Tuning a minibinder against the ATP synthase epsilon chain

The target is the epsilon chain of ATP synthase from Mycoplasmatota, a small subunit of the enzyme's central stalk. The site is a stretch of beta strands and adjoining loops, where hydrophobic side chains lie among threonines and charged residues.

Target sequence: MANNKTHLTITTPTKVFYEGMVNIVTLKTPNGYIGLQANKSPFFSNIEIGNLYINSEKDKDFQRCAIGGGLVYADSQRVNIITDDIVYFKDIDLSRANRDKEWALEQMQIHQNSNSKFSLEIKLKKALSKIEAYNEINKK

Starting binder, 78 residues: QEKKEIEKAIQFLKRFLEKALKEKGYNKEFREELKELLNEAQGFDPSSEDFEEAIAEFIDRLERLIRRRKKLLEKINQ

Predicted complex (target, then binder):
Amino acid sequence: MANNKTHLTITTPTKVFYEGMVNIVTLKTPNGYIGLQANKSPFFSNIEIGNLYINSEKDKDFQRCAIGGGLVYADSQRVNIITDDIVYFKDIDLSRANRDKEWALEQMQIHQNSNSKFSLEIKLKKALSKIEAYNEINKK
Amino acid sequence: QEKKEIEKAIQFLKRFLEKALKEKGYNKEFREELKELLNEAQGFDPSSEDFEEAIAEFIDRLERLIRRRKKLLEKINQ
């Protein structure tokens, strides 16, 4: 097939984070990582905390993102992603991610028996995901 | 399985709308539109025959609303 691109939109509460024609979008669902391409049967799912890739490493428009959760709808012509927490790997603030990690761990020690533990675990998972993403592109 | 994934996505959508309602810069009209979307999201039935079309249309409406917010903010800042 000569043209296998699909239209990708990634929307946050305040703006459209990304819009363009892409070869593939890779993201994590509860069942693991999947790739979404043109001519996909209708698909709707929760997005897990993890990485999101726009295109592939061999593409000139390849992008790596850390996403803190969201939802995706895809069909034969488009992929729509809604998220409140996404950042390009190159834009990750490691110091902030480390502070978020340490804060969440400290708060979990203080509130071991509180109803806020679930939200702290989510905050911790988001911070760890960003630290891992940062380290991936800054290997030494 | 698939039903759990859809339910998690609907819960995320509700939290997303609640967060958008708390953003500064939305006027009363936009807040009312967001509240209407939130009420609609509470009524989603994943077992409905029309669910996939309904959710696809809902997401399109939300995207358009967020785009209009940007245009409105630019107009106010003139």

The binder meets this surface mainly through helices 1 and 3. Each mutant is built on the working design, meaning the best design so far, and compared with it. All structures and effects on binding described here are computed, not measured.

The first mutation is F16V, in helix 1, and predicted binding is greatly reduced. The binder's phenylalanine lies against target T12, P13, I82 and T83, spanning a loop and the neighbouring strands. Valine is also hydrophobic but probably too short to fill that space. This mutant cannot be placed reliably on the target, so its contacts are unknown.

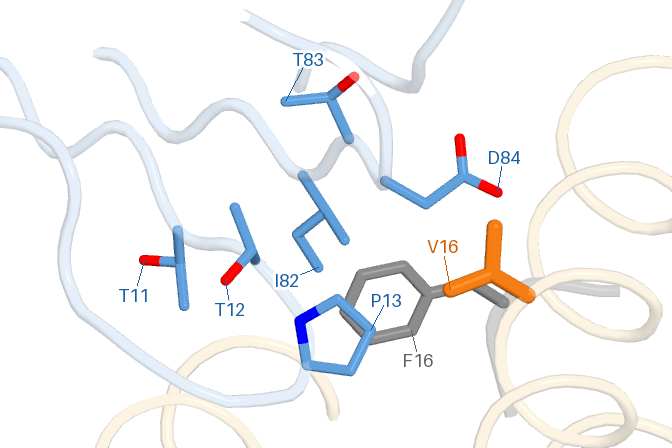
F16V near target T12, P13, I82 and T83, with the old side chain gray, the new one orange and target residues blue. Here and below, any dashes link polar atoms that lie close in one sampled model; only those that persist from model to model count as bonds in the text.

F16P is predicted to bind far more weakly, again with no dependable bound arrangement. Proline removes the aromatic ring and also lacks the backbone NH that a helix needs for hydrogen bonding, so it may distort helix 1.

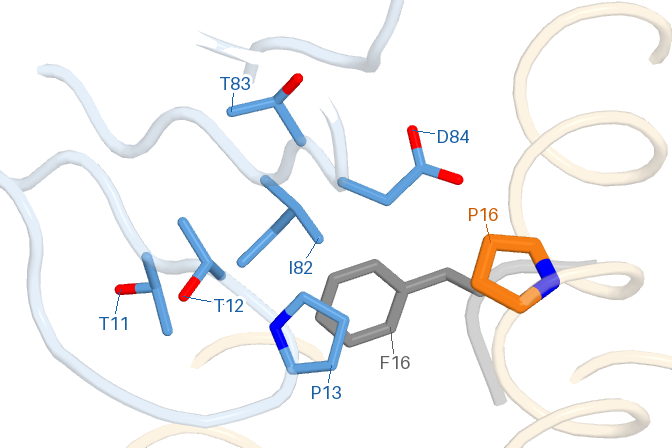
F16P laid onto the earlier design's pose, near target T12, P13, I82 and T83.

With F16D, the predicted effect is strongly negative. The binder's placement is uncertain here too, but in the original arrangement aspartate would bring a negative charge into a largely nonpolar spot near target D84, which is likely to be costly.

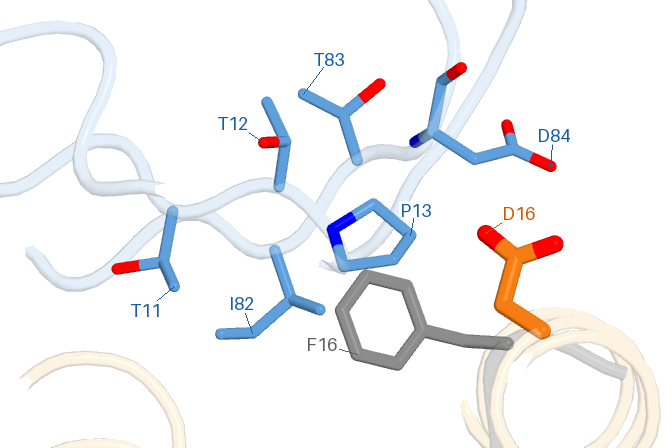
F16D laid onto the earlier design's pose, near target P13, I82, T83 and D84.

F16T makes the modelled interaction much weaker. Threonine reaches only target P13, and binder F12, K19 and E23 lose their hold on target I82, D84 and T14, respectively. New contacts from binder L62 to target I82 and binder E63 to target N80 do not compensate. Taken together, these substitutions suggest that the site needs the size and nonpolar surface of F16, which stays.

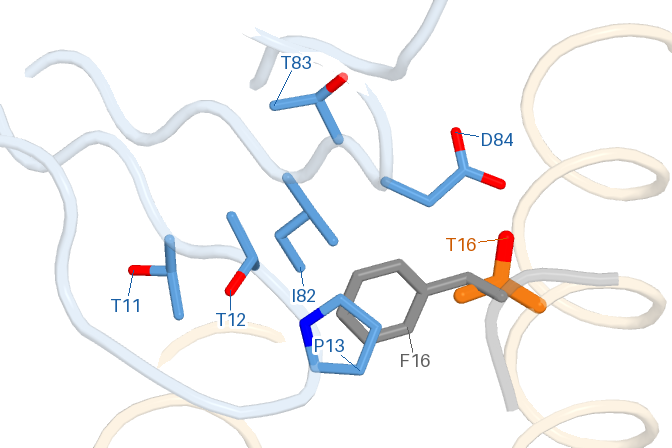
F16T beside target T12, P13, I82 and T83.

In helix 3, I66D is predicted to be very harmful. Isoleucine rests against target T11, P13, T14 and K15. With aspartate, the binder shifts: the new residue hydrogen bonds to target Y73 instead, and binder D60 ends up near the like charge of target D75. The original patch appears to prefer a hydrophobic cover, and I66 is retained.

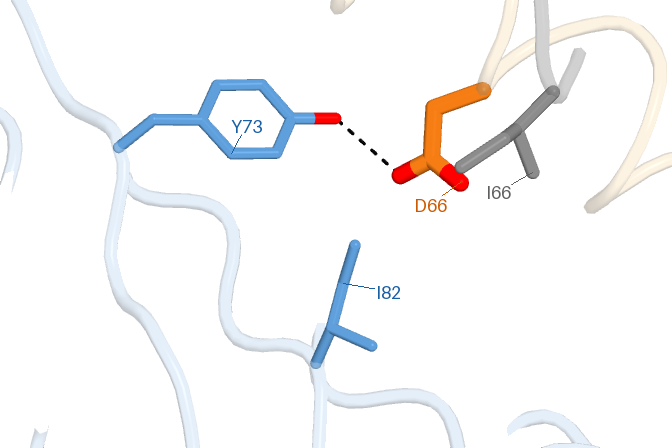
I66D with target Y73 and I82, the old binder laid onto the new pose.

I55M, also in helix 3, improves predicted binding. Both side chains touch target F44, but methionine is longer and more flexible and may fit the aromatic ring better. Elsewhere, binder E52 now reaches F44 too, and binder K19 meets target P13. I55M joins the working design.

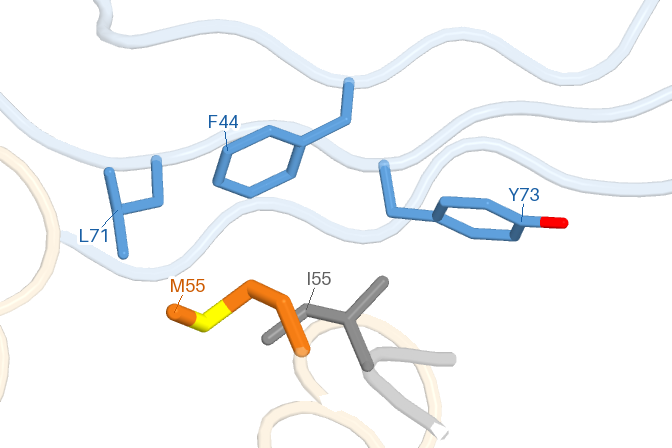
I55M beside target F44, L71 and Y73.

K8R, in helix 1, leaves predicted binding essentially unchanged. In the working design, lysine lies against target N46 and forms a salt bridge with target E48. Arginine does the same, so either long, positive side chain seems to serve. K8 stays.

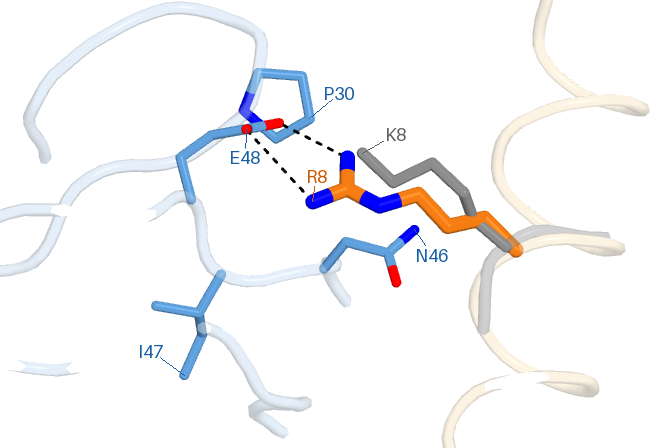
K8R near target P30, N46, I47 and E48.

E63Q, in helix 3, is predicted to be neutral. Glutamine has much the same shape as glutamate and keeps the contact with target T9, which suggests that the charge matters little. Binder I59 loses contact with target N80, and the mutation is not kept.

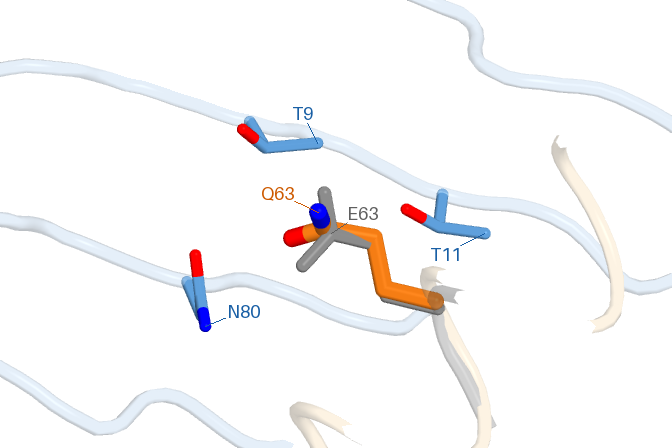
E63Q with target T9, T11 and N80.

The K70M mutant is predicted to bind more tightly. Lysine at this point in helix 3 makes no consistent contact with the target, whereas methionine settles against target K15 and V16. An uncharged chain can plausibly cover the valine and the hydrocarbon part of the lysine without repelling its positive tip. The working design now carries I55M+K70M.

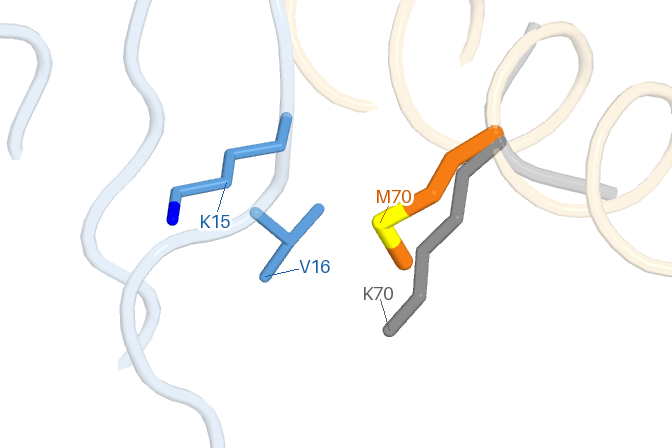
K70M beside target K15 and V16.

On this new background, E63Q again has no appreciable predicted effect. Glutamine still touches target T9 and now hydrogen bonds to target N80, but binder I59 and R67 lose their contacts with target N80 and V16, respectively. The gain and losses may offset each other, and E63 remains.

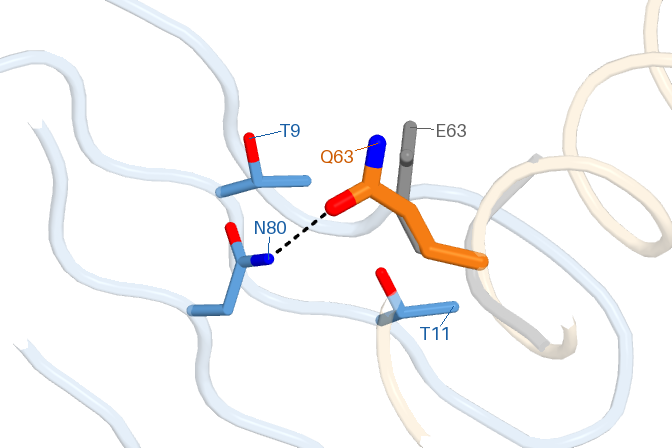
E63Q on the updated working design, with target T9, T11 and N80.

A20P sharply reduces predicted binding. Alanine, late in helix 1, sits against target P13, which the new proline only grazes. Binder F16, K19 and E23 also lose contact with target T11, P13 and T14, respectively. Proline probably disturbs the helix where it meets this target loop, so A20 is kept.

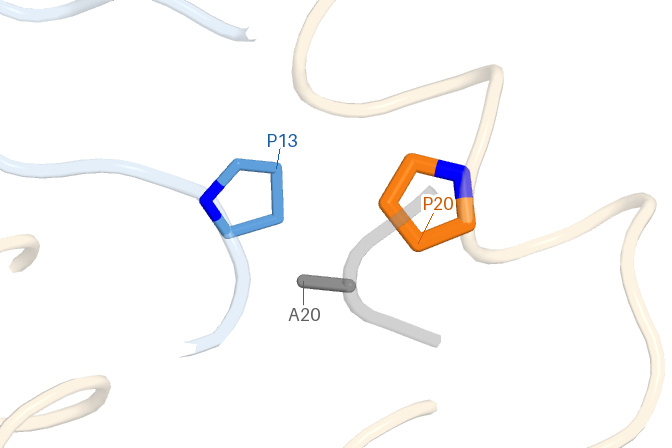
A20P beside target P13.

For L62V, in helix 3, the modelled interaction is about as strong as before. Leucine only brushes target I82, and the shorter valine has no lasting contact at all. There seems to be little to lose here, and the working design keeps L62.

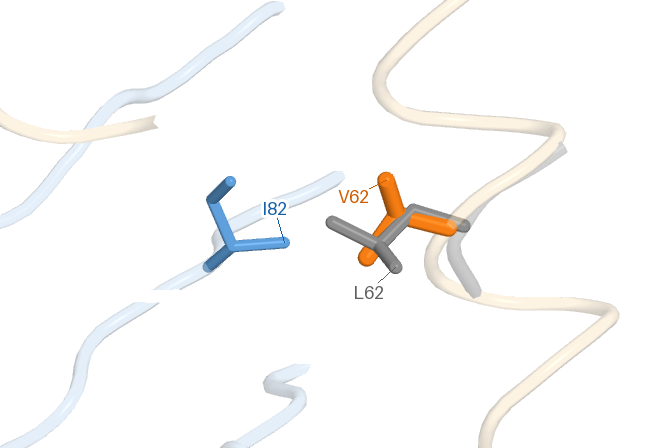
L62V near target I82.

A56G is predicted to be harmless, though no help. This helix 3 alanine leans on target Y73, while glycine makes only glancing contact with target Y73 and R78. The methyl group apparently contributes little, and the mutation is not carried forward.

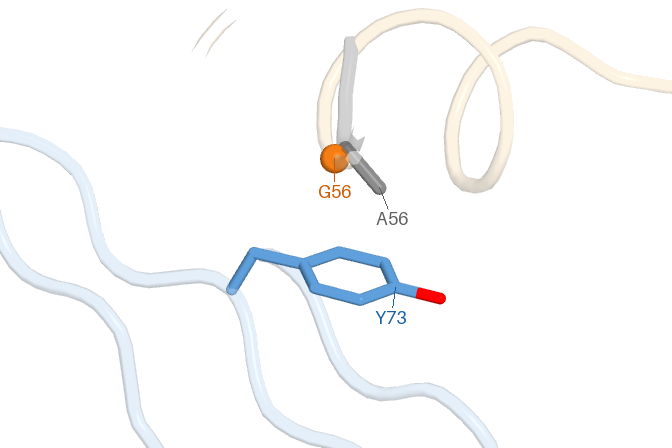
A56G beside target Y73.

Predicted binding holds steady with D60E. From helix 3, aspartate forms a salt bridge with target R78 and a hydrogen bond with target N80. The longer glutamate keeps the salt bridge but drops the hydrogen bond, and binder I59 also parts from N80. Those N80 contacts look dispensable in this setting. D60 stays.

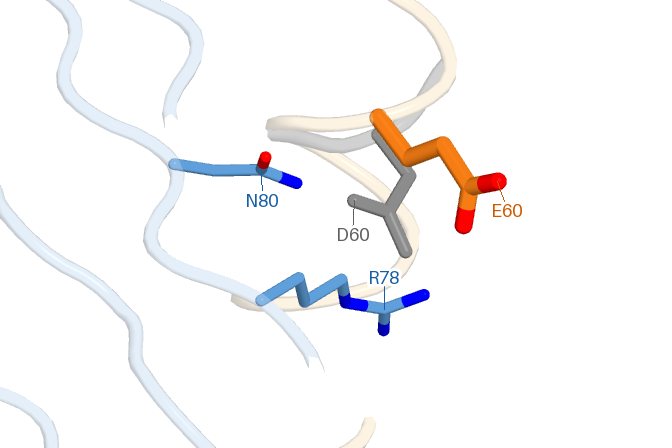
D60E with target R78 and N80.

A20I is predicted to bind more weakly. Isoleucine still contacts target P13, but binder Y26 loses its hydrogen bond to that proline's backbone, and binder F16 no longer reaches target T11. The branched side chain may hold the target loop too far from these neighbours, and it is not adopted.

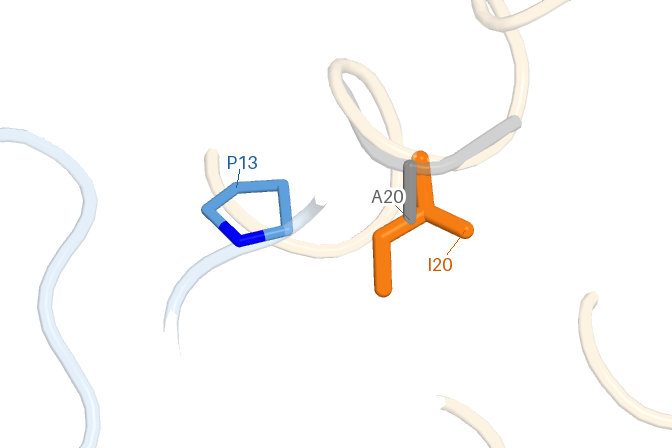
A20I beside target P13.

D60S makes little difference to predicted binding. Serine keeps the hydrogen bond with target N80 and gives up the salt bridge with target R78, the reverse of glutamate. Neither interaction seems essential by itself, although these mutants do not test losing both. The working design is unchanged.

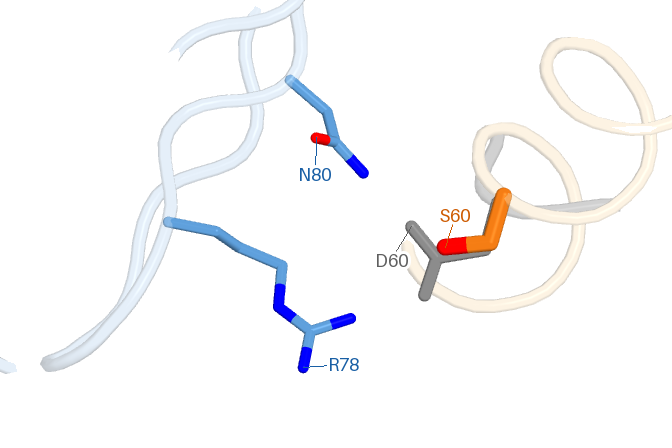
D60S with target R78 and N80.

With A20Y, the modelled interaction gets much weaker. Tyrosine maintains contact with target P13, but the far end of helix 1 rearranges. Binder E5 trades its hydrogen bonds to target N46 for one to target N31, while binder I6 and A9 gain contacts with target F44 and S45. Accommodating the large ring may tilt the helix, so alanine remains.

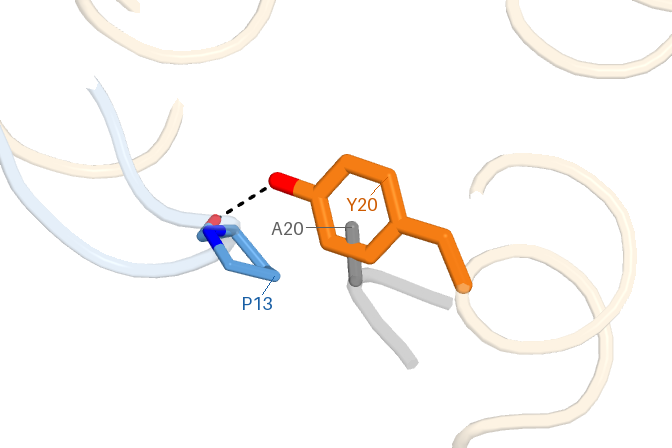
A20Y beside target P13.

M70E is predicted to bind about as well as the working design. Glutamate still lies along target K15 and replaces methionine's packing against target V16 with a hydrogen bond to its backbone, while binder F16 loses contact with target T11. Hydrophobicity is thus apparently not required: both residues engage this edge of the site and lack the original lysine's positive charge. M70 stays.

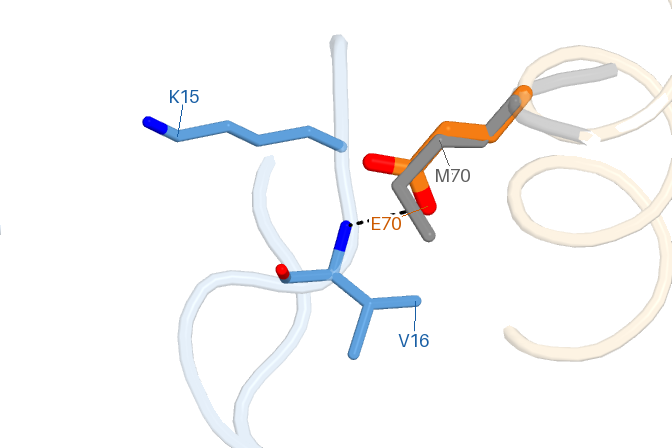
M70E beside target K15 and V16.

The predicted effect of K19A, in helix 1, is negligible. Lysine touches target P13 and forms a salt bridge with target D84, whereas alanine keeps only the P13 contact. The charge pair may add little because water competes for both partners. The mutation is not kept.

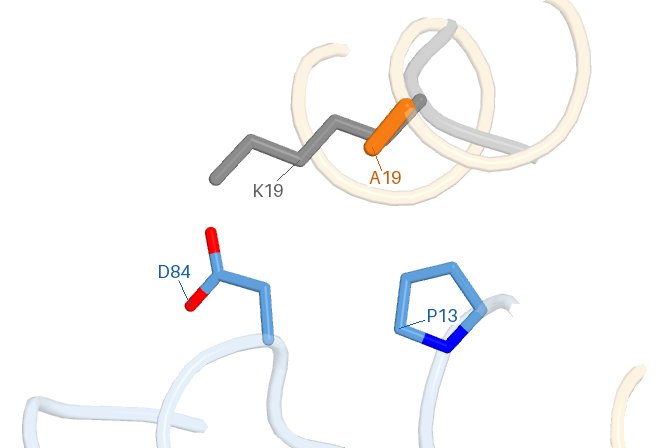
K19A with target P13 and D84.

The best design overall is I55M+K70M. It is predicted to bind much more tightly than the starting binder, and its interface is modelled with confidence.

Final sequence: QEKKEIEKAIQFLKRFLEKALKEKGYNKEFREELKELLNEAQGFDPSSEDFEEAMAEFIDRLERLIRRRMKLLEKINQ

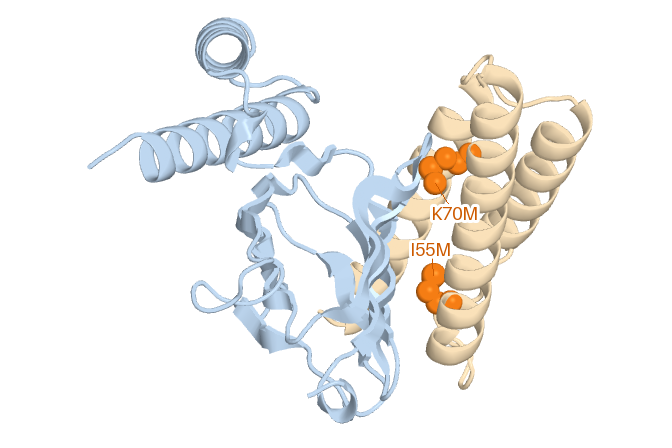
The final complex, with the target pale blue, the binder pale orange and the side chains changed by I55M+K70M as orange spheres.

The predictions favor a binder that fits closely around the target's P13 loop and the strands beside it. That calls for a large hydrophobic ring at binder position 16, a small, helix-friendly residue at 20 and a hydrophobic side chain at 66. They also favor methionine at binder position 55, against target F44, and a residue at 70 that engages target K15 and V16, where methionine and glutamate do similarly well. Binder A9, F12 and L13 cover target L71 in the model, but their importance is untested.

Binder positions 8, 19, 56, 60, 62 and 63 tolerate the substitutions tried, and the salt bridges to target R78 and D84 can each be given up at little predicted cost. The changes to avoid, on these predictions, are a smaller or charged residue at 16, proline at 16 or 20, added bulk at 20 and aspartate at 66.